A glutamate in the middle of a beta strand, with an isoleucine on either side, is the most distinctive residue of this site on a heavy-metal-associated domain-containing protein from Bacteroidota. The site takes in that strand, the loop after it and one face of a neighboring helix, and the binder is a nanobody (VHH). All structures and binding effects here are computed, and confirming them would take experiments.

Target sequence: MKKLLILLLIGLGSMTTNAQTDKSPLEGKITIEVDGLACPYCAYGLEKNLKEIDGVEGIEIVINEGTALLTIAKGKQISENTVREKIKEAGFTPGTIKKESDE

Starting nanobody: EVQLVESGGGLVQPGGSLRLSCTTSTSEIPFDIMGWYRQAPGKQRELVASITIGGRTKYADSMKGRFTISRDNARNTVFLEMNNLTTEDTAVYYCNAILLLSAITKLSYWGQGTQVTVSS

Predicted structure:
Amino acid sequence: MKKLLILLLIGLGSMTTNAQTDKSPLEGKITIEVDGLACPYCAYGLEKNLKEIDGVEGIEIVINEGTALLTIAKGKQISENTVREKIKEAGFTPGTIKKESDE
Amino acid sequence: EVQLVESGGGLVQPGGSLRLSCTTSTSEIPFDIMGWYRQAPGKQRELVASITIGGRTKYADSMKGRFTISRDNARNTVFLEMNNLTTEDTAVYYCNAILLLSAITKLSYWGQGTQVTVSS
Repeated sequence: MKKLLILLLIGLGSMTTNAQTDKSPLEGKITIEVDGLACPYCAYGLEKNLKEIDGVEGIEIVINEGTALLTIAKGKQISENTVREKIKEAGFTPGTIKKESDE
Repeated sequence: EVQLVESGGGLVQPGGSLRLSCTTSTSEIPFDIMGWYRQAPGKQRELVASITIGGRTKYADSMKGRFTISRDNARNTVFLEMNNLTTEDTAVYYCNAILLLSAITKLSYWGQGTQVTVSS
């Protein structure tokens, strides 16, 4: 009786969690929309915070498109949540993250 | 808001010449590197030439000495002189301006592009 009730709750939660688990680790080259980029001086804090992420070996901030391109070191992965938090801590709003597909 | 505006593209016959120019909306940012890229239909964007604020140049091997990059730092403007054009030079040419923040970080600005078409 208890196991069946737990399985139903876990099953419902698992289905909900599966719908919400589209957050695979990031690897390779990724592009992030960043709202609030207006000038080069504004990007200084963003650059400092993104450099702190272990595995980031390259950063290009495209100011007049409001995007950041991260190059993640071969064999390393980083979490989407970490990237988003670093952007928020720098005072910007993170948007869509696009992953480069494997060739 | 900084904008890069390309001009000087157009239709030209093989063997002809064009001079591209790109102006920035500000003279207050001394860009470390300015350059030209191009993208032909169905191809990836590729470097054509770049030039540092100190005047050091770099060219893609495929330019074969036909192209010359220069810049006017006082006007924050970069130029590309293109000579002996062939149909293989047909592409959209993009201006790029770069500030180097650190060894791994650059800030970049891209123009909207200017079409160069080489056709008889």

Numbering is sequential along each chain, with no antibody scheme applied. At the start, the binder's CDR3 lies along the strand, with Ile104, Lys106 and Ser108 making backbone hydrogen bonds to target Ile59, Ile61 and Ile63. Other CDR3 side chains reach toward target Pro40, Ala43, Glu47 and Lys51 on the helix. Each step is made on, and compared with, the best design so far, which I call the parent.

The first step is L101I, at a CDR3 leucine that rests against target Glu47. Predicted affinity increases, and this variant becomes the parent. Ile101 keeps Glu47 and also reaches target Tyr44, while the binder's framework residue Trp110 picks up target Glu65. Moving the branch point closer to the backbone probably fits the same hydrophobic bulk more closely to the helix.

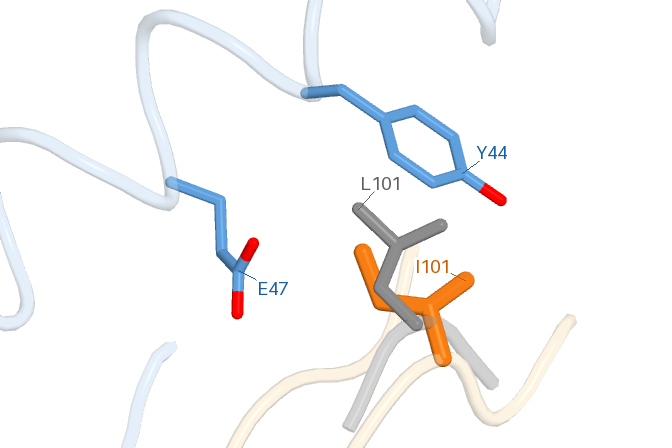
L101I is shown with the old side chain in gray, the new one in orange, and target Tyr44 and Glu47 in blue. In every panel, a dashed line is a polar contact in that particular model; the discussion ignores those that don't recur across predictions.

Step 2 combines S102F and I104L. In the parent, Ser102 hydrogen bonds to target Glu47, and Ile104 touches target Lys51 and Glu57 while pairing its backbone with Ile59. The variant ranks far worse. Phe102 lies against target Tyr44 and Glu47 but cannot make the serine's hydrogen bond, and Leu104 only grazes Ile59, its backbone bond gone. Contacts shift elsewhere in CDR3 too, suggesting a displaced loop, though this step alone cannot divide the blame.

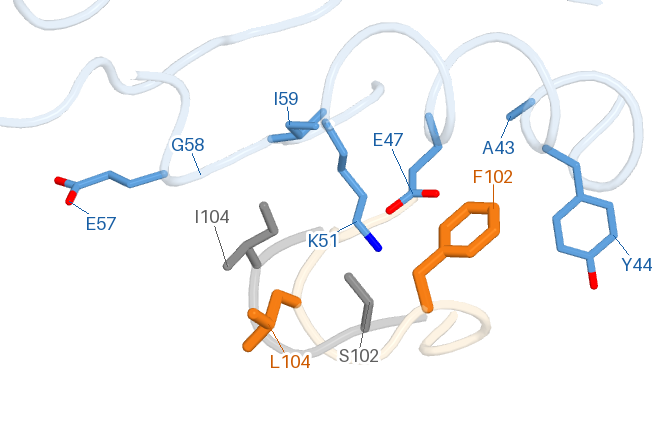
S102F and I104L appear with target residues including Tyr44, Glu47, Lys51, Glu57 and Ile59.

Next comes S108D. Ser108 hydrogen bonds to target Glu60, and its backbone pairs with Ile61 and Ile63. The change is predicted to destabilize the complex severely. No reliable bound structure emerges, so there are no new contacts to inspect, but repulsion between the new carboxylate and Glu60 is a reasonable guess.

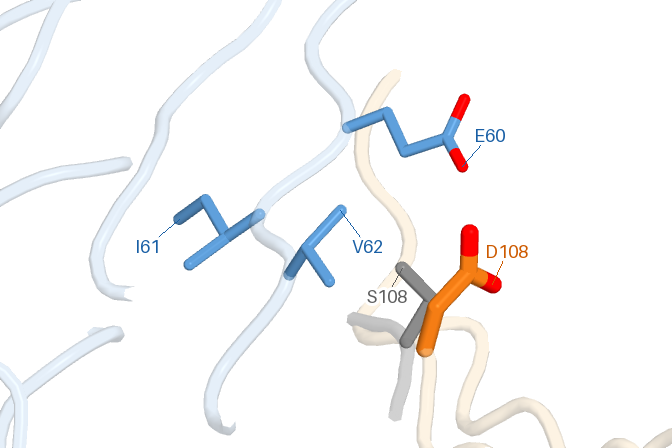
S108D is shown beside target Glu60, Ile61 and Val62.

Step 4 makes K106H and S108W together. Both original residues engage target Glu60, Lys106 through a salt bridge and Ser108 through its hydrogen bond. Predicted affinity is lower than the parent's. His106 and Trp108 each hydrogen bond to Glu60, the backbone pairing survives, and the tryptophan also touches target Ile61 and Val62, although binder Trp110 loses Glu65. Trading a salt bridge for a bond from a mostly neutral histidine may cost more than the extra surface returns, but neither change is tested alone.

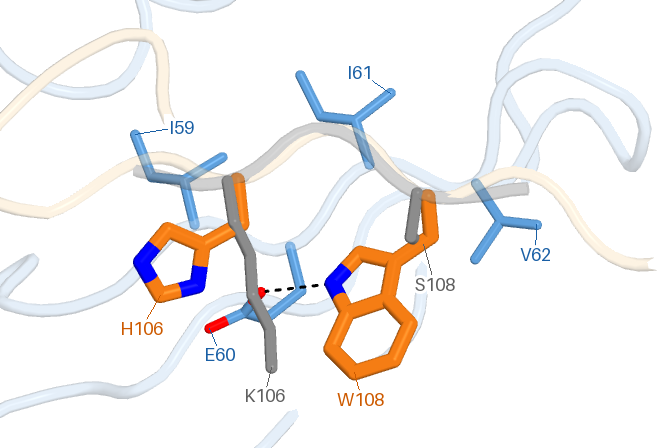
K106H and S108W are drawn along target Ile59, Glu60, Ile61 and Val62.

Y109K, the fifth step, replaces a CDR3 tyrosine that sits against target Ile63 and Asn64 in the loop after the strand. It ranks worse. Lys109 reaches the same residues, but binder Ile104 loses target Lys51 and binder Trp110 loses target Glu65. A flexible, charged chain is probably a poorer cover for Ile63 than a flat ring.

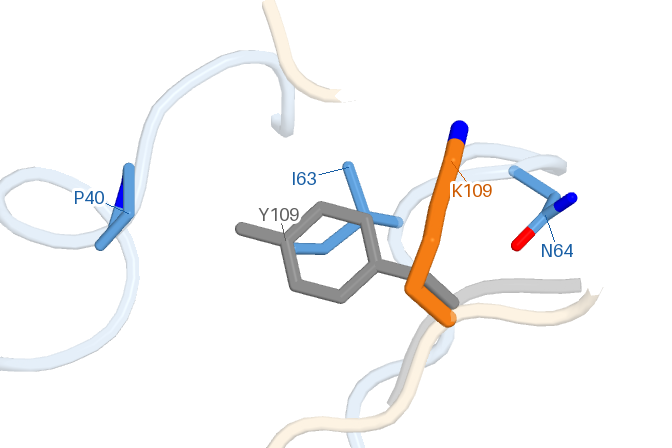
Y109K appears with target Pro40, Ile63 and Asn64.

Step 6 takes I104L by itself, at the isoleucine touching target Lys51 and Glu57. Predicted affinity decreases. Leu104 retains Glu57 and the backbone bond to target Ile59 but no longer meets Lys51, so isoleucine's shape, or its preference for an extended backbone, seems to suit this spot. The loss is smaller than in step 2, which suggests that Phe102 added to the damage there.

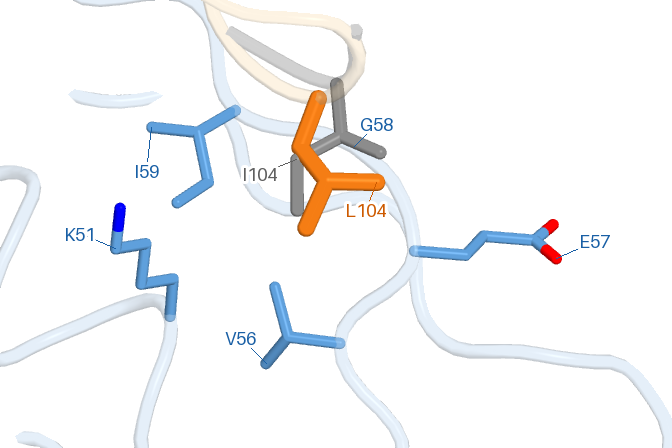
I104L is shown with target Lys51 and the stretch from Val56 to Ile59.

In step 7, K106Y replaces the lysine that forms a salt bridge with target Glu60 and backbone bonds with Ile59 and Ile61. Predicted affinity is far lower, and the variant cannot be placed on the target with confidence. Losing the positive charge and adding a bulky ring in the middle of the paired strand could both contribute.

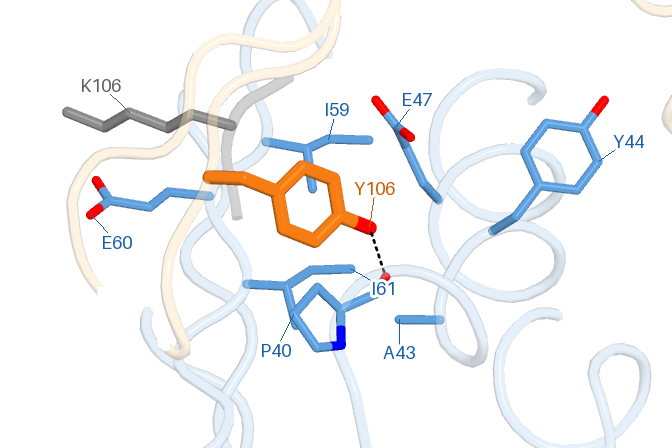
K106Y is drawn with target Ile59, Glu60 and Ile61 and helix residues including Tyr44 and Glu47.

Step 8 is Y109W, at the tyrosine lying against target Ile63 and Asn64. This change is predicted to stabilize the complex, and it joins L101I in the parent. Trp109 keeps those contacts and extends to target Pro40. The larger ring system apparently spans the gap between loop and helix, and proline rings are common partners for aromatic faces.

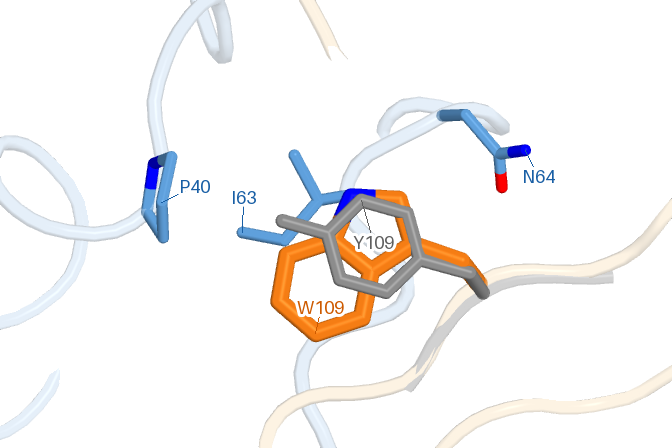
Y109W is shown beside target Pro40, Ile63 and Asn64.

Step 9 pairs T105A with L107F. Thr105 hydrogen bonds to target Glu47 and touches Ile59, while Leu107 sits between helix and strand among target Pro40, Ala43, Ile61 and Ile63. The pair ranks better, so both changes are carried forward. Phe107 keeps all the leucine's partners and adds target Tyr44. Ala105 retains only a simple contact with Glu47, and binder Ile104 loses target Lys51. Fuller occupation of the hydrophobic groove plausibly outweighs those losses, perhaps with alanine making room, but the gain cannot be assigned to either change.

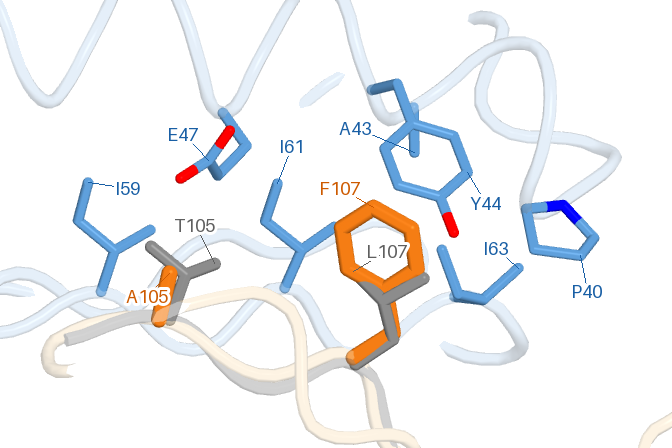
T105A and L107F appear among target Pro40, Ala43, Tyr44, Glu47, Ile59, Ile61 and Ile63.

The tenth step, K106N with S108F, alters the residues that flank target Glu60 and pair with the strand's backbone. Predicted affinity decreases sharply. There is no trustworthy model of this complex, but removing both the positive charge and the hydroxyl next to Glu60 is a likely cause, in line with the earlier changes here.

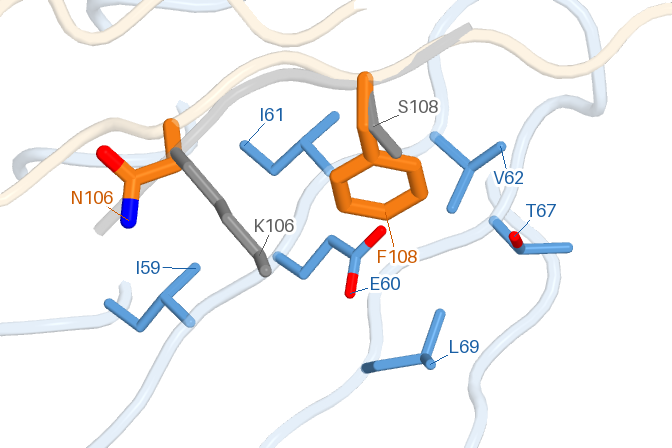
The K106N and S108F variant is laid onto the parent's pose, near target Ile59 to Val62, Thr67 and Leu69.

Step 11 introduces F107Y and S108A. Phe107 occupies the groove lined by target Pro40, Ala43, Tyr44, Ile61 and Ile63, and Ser108 hydrogen bonds to target Glu60. The result ranks worse than the parent. Tyr107 bonds to the backbone of Tyr44 but leaves Pro40, and binder Ile101 comes away from Tyr44 and Glu47. Ala108 keeps the backbone pairing and touches target Glu60 and Val62, without the side-chain hydrogen bond. Either a hydroxyl added to a greasy groove or one removed beside Glu60 could account for the loss.

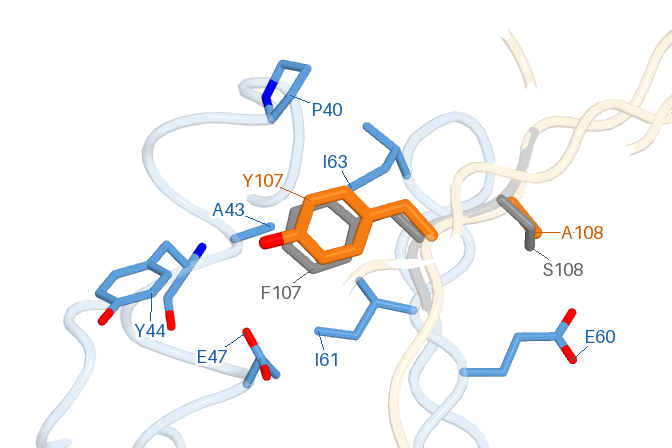
F107Y and S108A are shown with target residues including Pro40, Tyr44, Glu60 and Ile61.

Step 12 is S102W, at a serine that in the current parent only brushes target Glu47 and Lys51. The change is predicted to destabilize the complex greatly. Trp102 settles against Glu47, and binder Ile101 loses its own contact with that residue, as it did when Phe102 was present. That exchange hardly explains so large a loss, but the loop may need a small residue here to hold its shape.

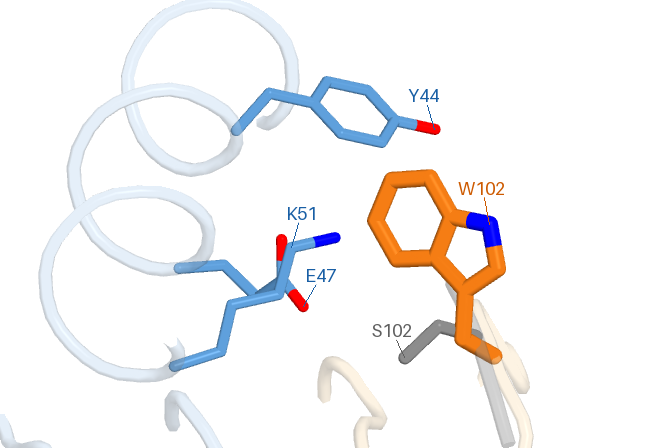
S102W is drawn next to target Tyr44, Glu47 and Lys51.

With W109Y, step 13 restores the starting tyrosine where tryptophan touches target Pro40, Ile63 and Asn64. Predicted affinity is lower. Tyr109 holds Ile63 and Asn64 but falls short of Pro40. This mirrors step 8 and supports the idea that reaching the proline is tryptophan's advantage.

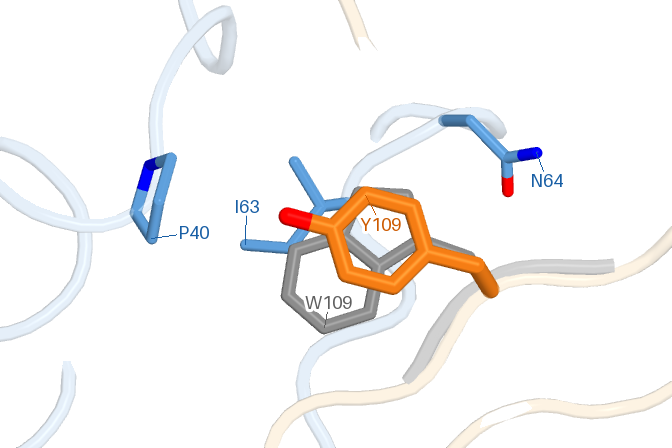
W109Y appears beside target Pro40, Ile63 and Asn64.

Step 14 makes S102P and F107P, changing the serine at the fringe of target Glu47 and Lys51 and the phenylalanine in the groove. The variant ranks far worse and yields no dependable binding geometry. Proline restricts the backbone and lacks an amide hydrogen, so at 107 it would likely distort the paired strand as well as vacate much of the groove. The share due to Pro102 is unknown.

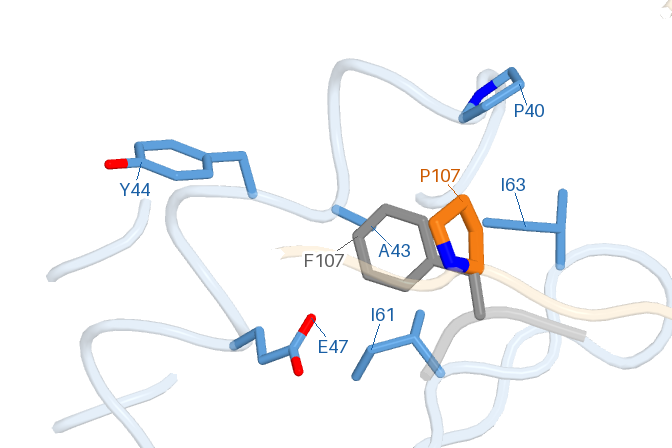
F107P is shown with target Pro40, Ala43, Tyr44, Glu47, Ile61 and Ile63.

In step 15 the same positions receive S102N and F107Y, with the serine again just skimming the helix and the phenylalanine contacting both helix and strand. Predicted affinity decreases. Asn102 hydrogen bonds to target Glu47, and Tyr107 to the backbone of target Ala43 and Tyr44, yet binder Ile101 loses Tyr44. Both Tyr107 variants give up nonpolar contact with Tyr44, which hints that the hydroxyl disturbs the fit, although each carries a second change.

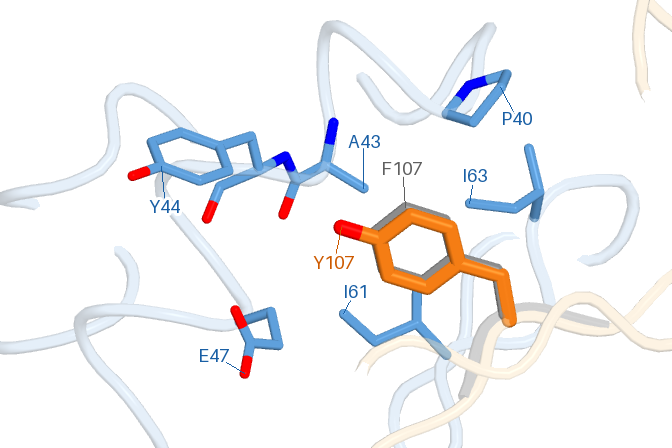
F107Y is drawn among target Pro40, Ala43, Tyr44, Glu47, Ile61 and Ile63.

Step 16 combines A105I and W109L. Ala105 touches only target Glu47, while Trp109 covers target Pro40, Ile63 and Asn64. Predicted affinity is much lower. Ile105 reaches target Glu47, Lys51 and Ile59, but Leu109 is left with a glancing contact to Asn64. Binder Ile101 also loses Glu47, and binder Trp110 loses Glu65. Removing the aromatic cover at 109 is the likelier cause, though crowding at 105 may contribute.

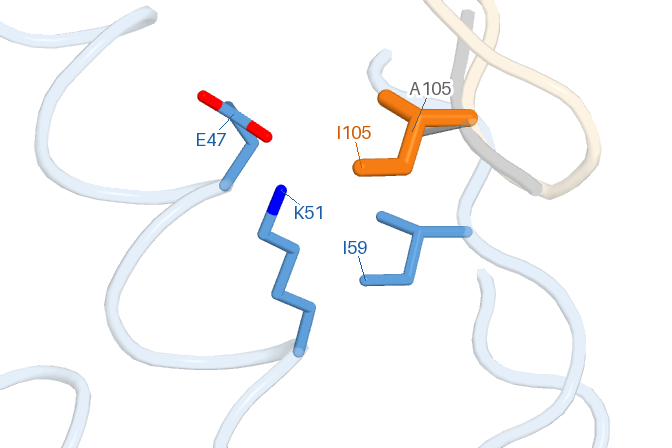
A105I appears with target Glu47, Lys51 and Ile59.

The best design overall is the parent established in step 9, carrying L101I, T105A, L107F and Y109W. It ranks far better than the starting nanobody, and its interface is predicted with confidence.

Final nanobody: EVQLVESGGGLVQPGGSLRLSCTTSTSEIPFDIMGWYRQAPGKQRELVASITIGGRTKYADSMKGRFTISRDNARNTVFLEMNNLTTEDTAVYYCNAILLISAIAKFSWWGQGTQVTVSS

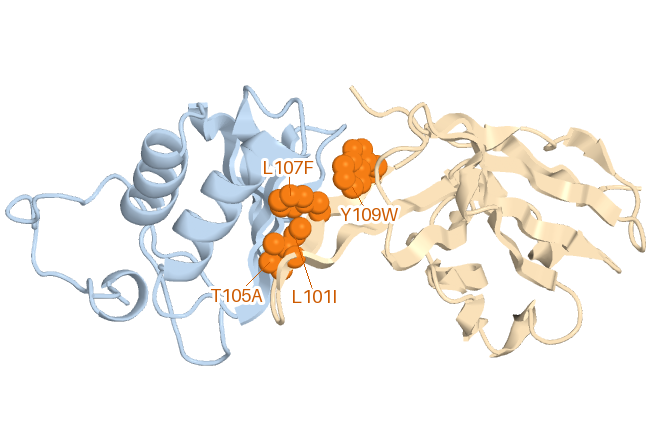
The whole final complex shows the target in pale blue and the binder in pale orange, with side chains that differ from the start as orange spheres.

For this target, the predictions favor an extended CDR3 whose residues 104, 106 and 108 pair with the backbone of target Ile59, Ile61 and Ile63, followed by framework Trp110 against target Asn64 and Glu65. Along that strand they prefer isoleucine to leucine at 104, and they keep a positive Lys106 and a small, hydrogen-bonding Ser108 around target Glu60. Toward the helix they favor well-fitted hydrophobic side chains: Ile101 against target Tyr44 and Glu47, Phe107 in the groove together with a small Ala105, and Trp109 reaching from target Ile63 to Pro40.

The same predictions argue against an acid at binder position 108, neutral replacements for Lys106, large aromatics at 102 and smaller side chains at 109. Tyrosine or proline at 107 also looks unfavorable, though the evidence comes only from paired changes. Several variants gain a hydrogen bond or a contact and still rank worse, so check any new interaction against what it costs the rest of the loop.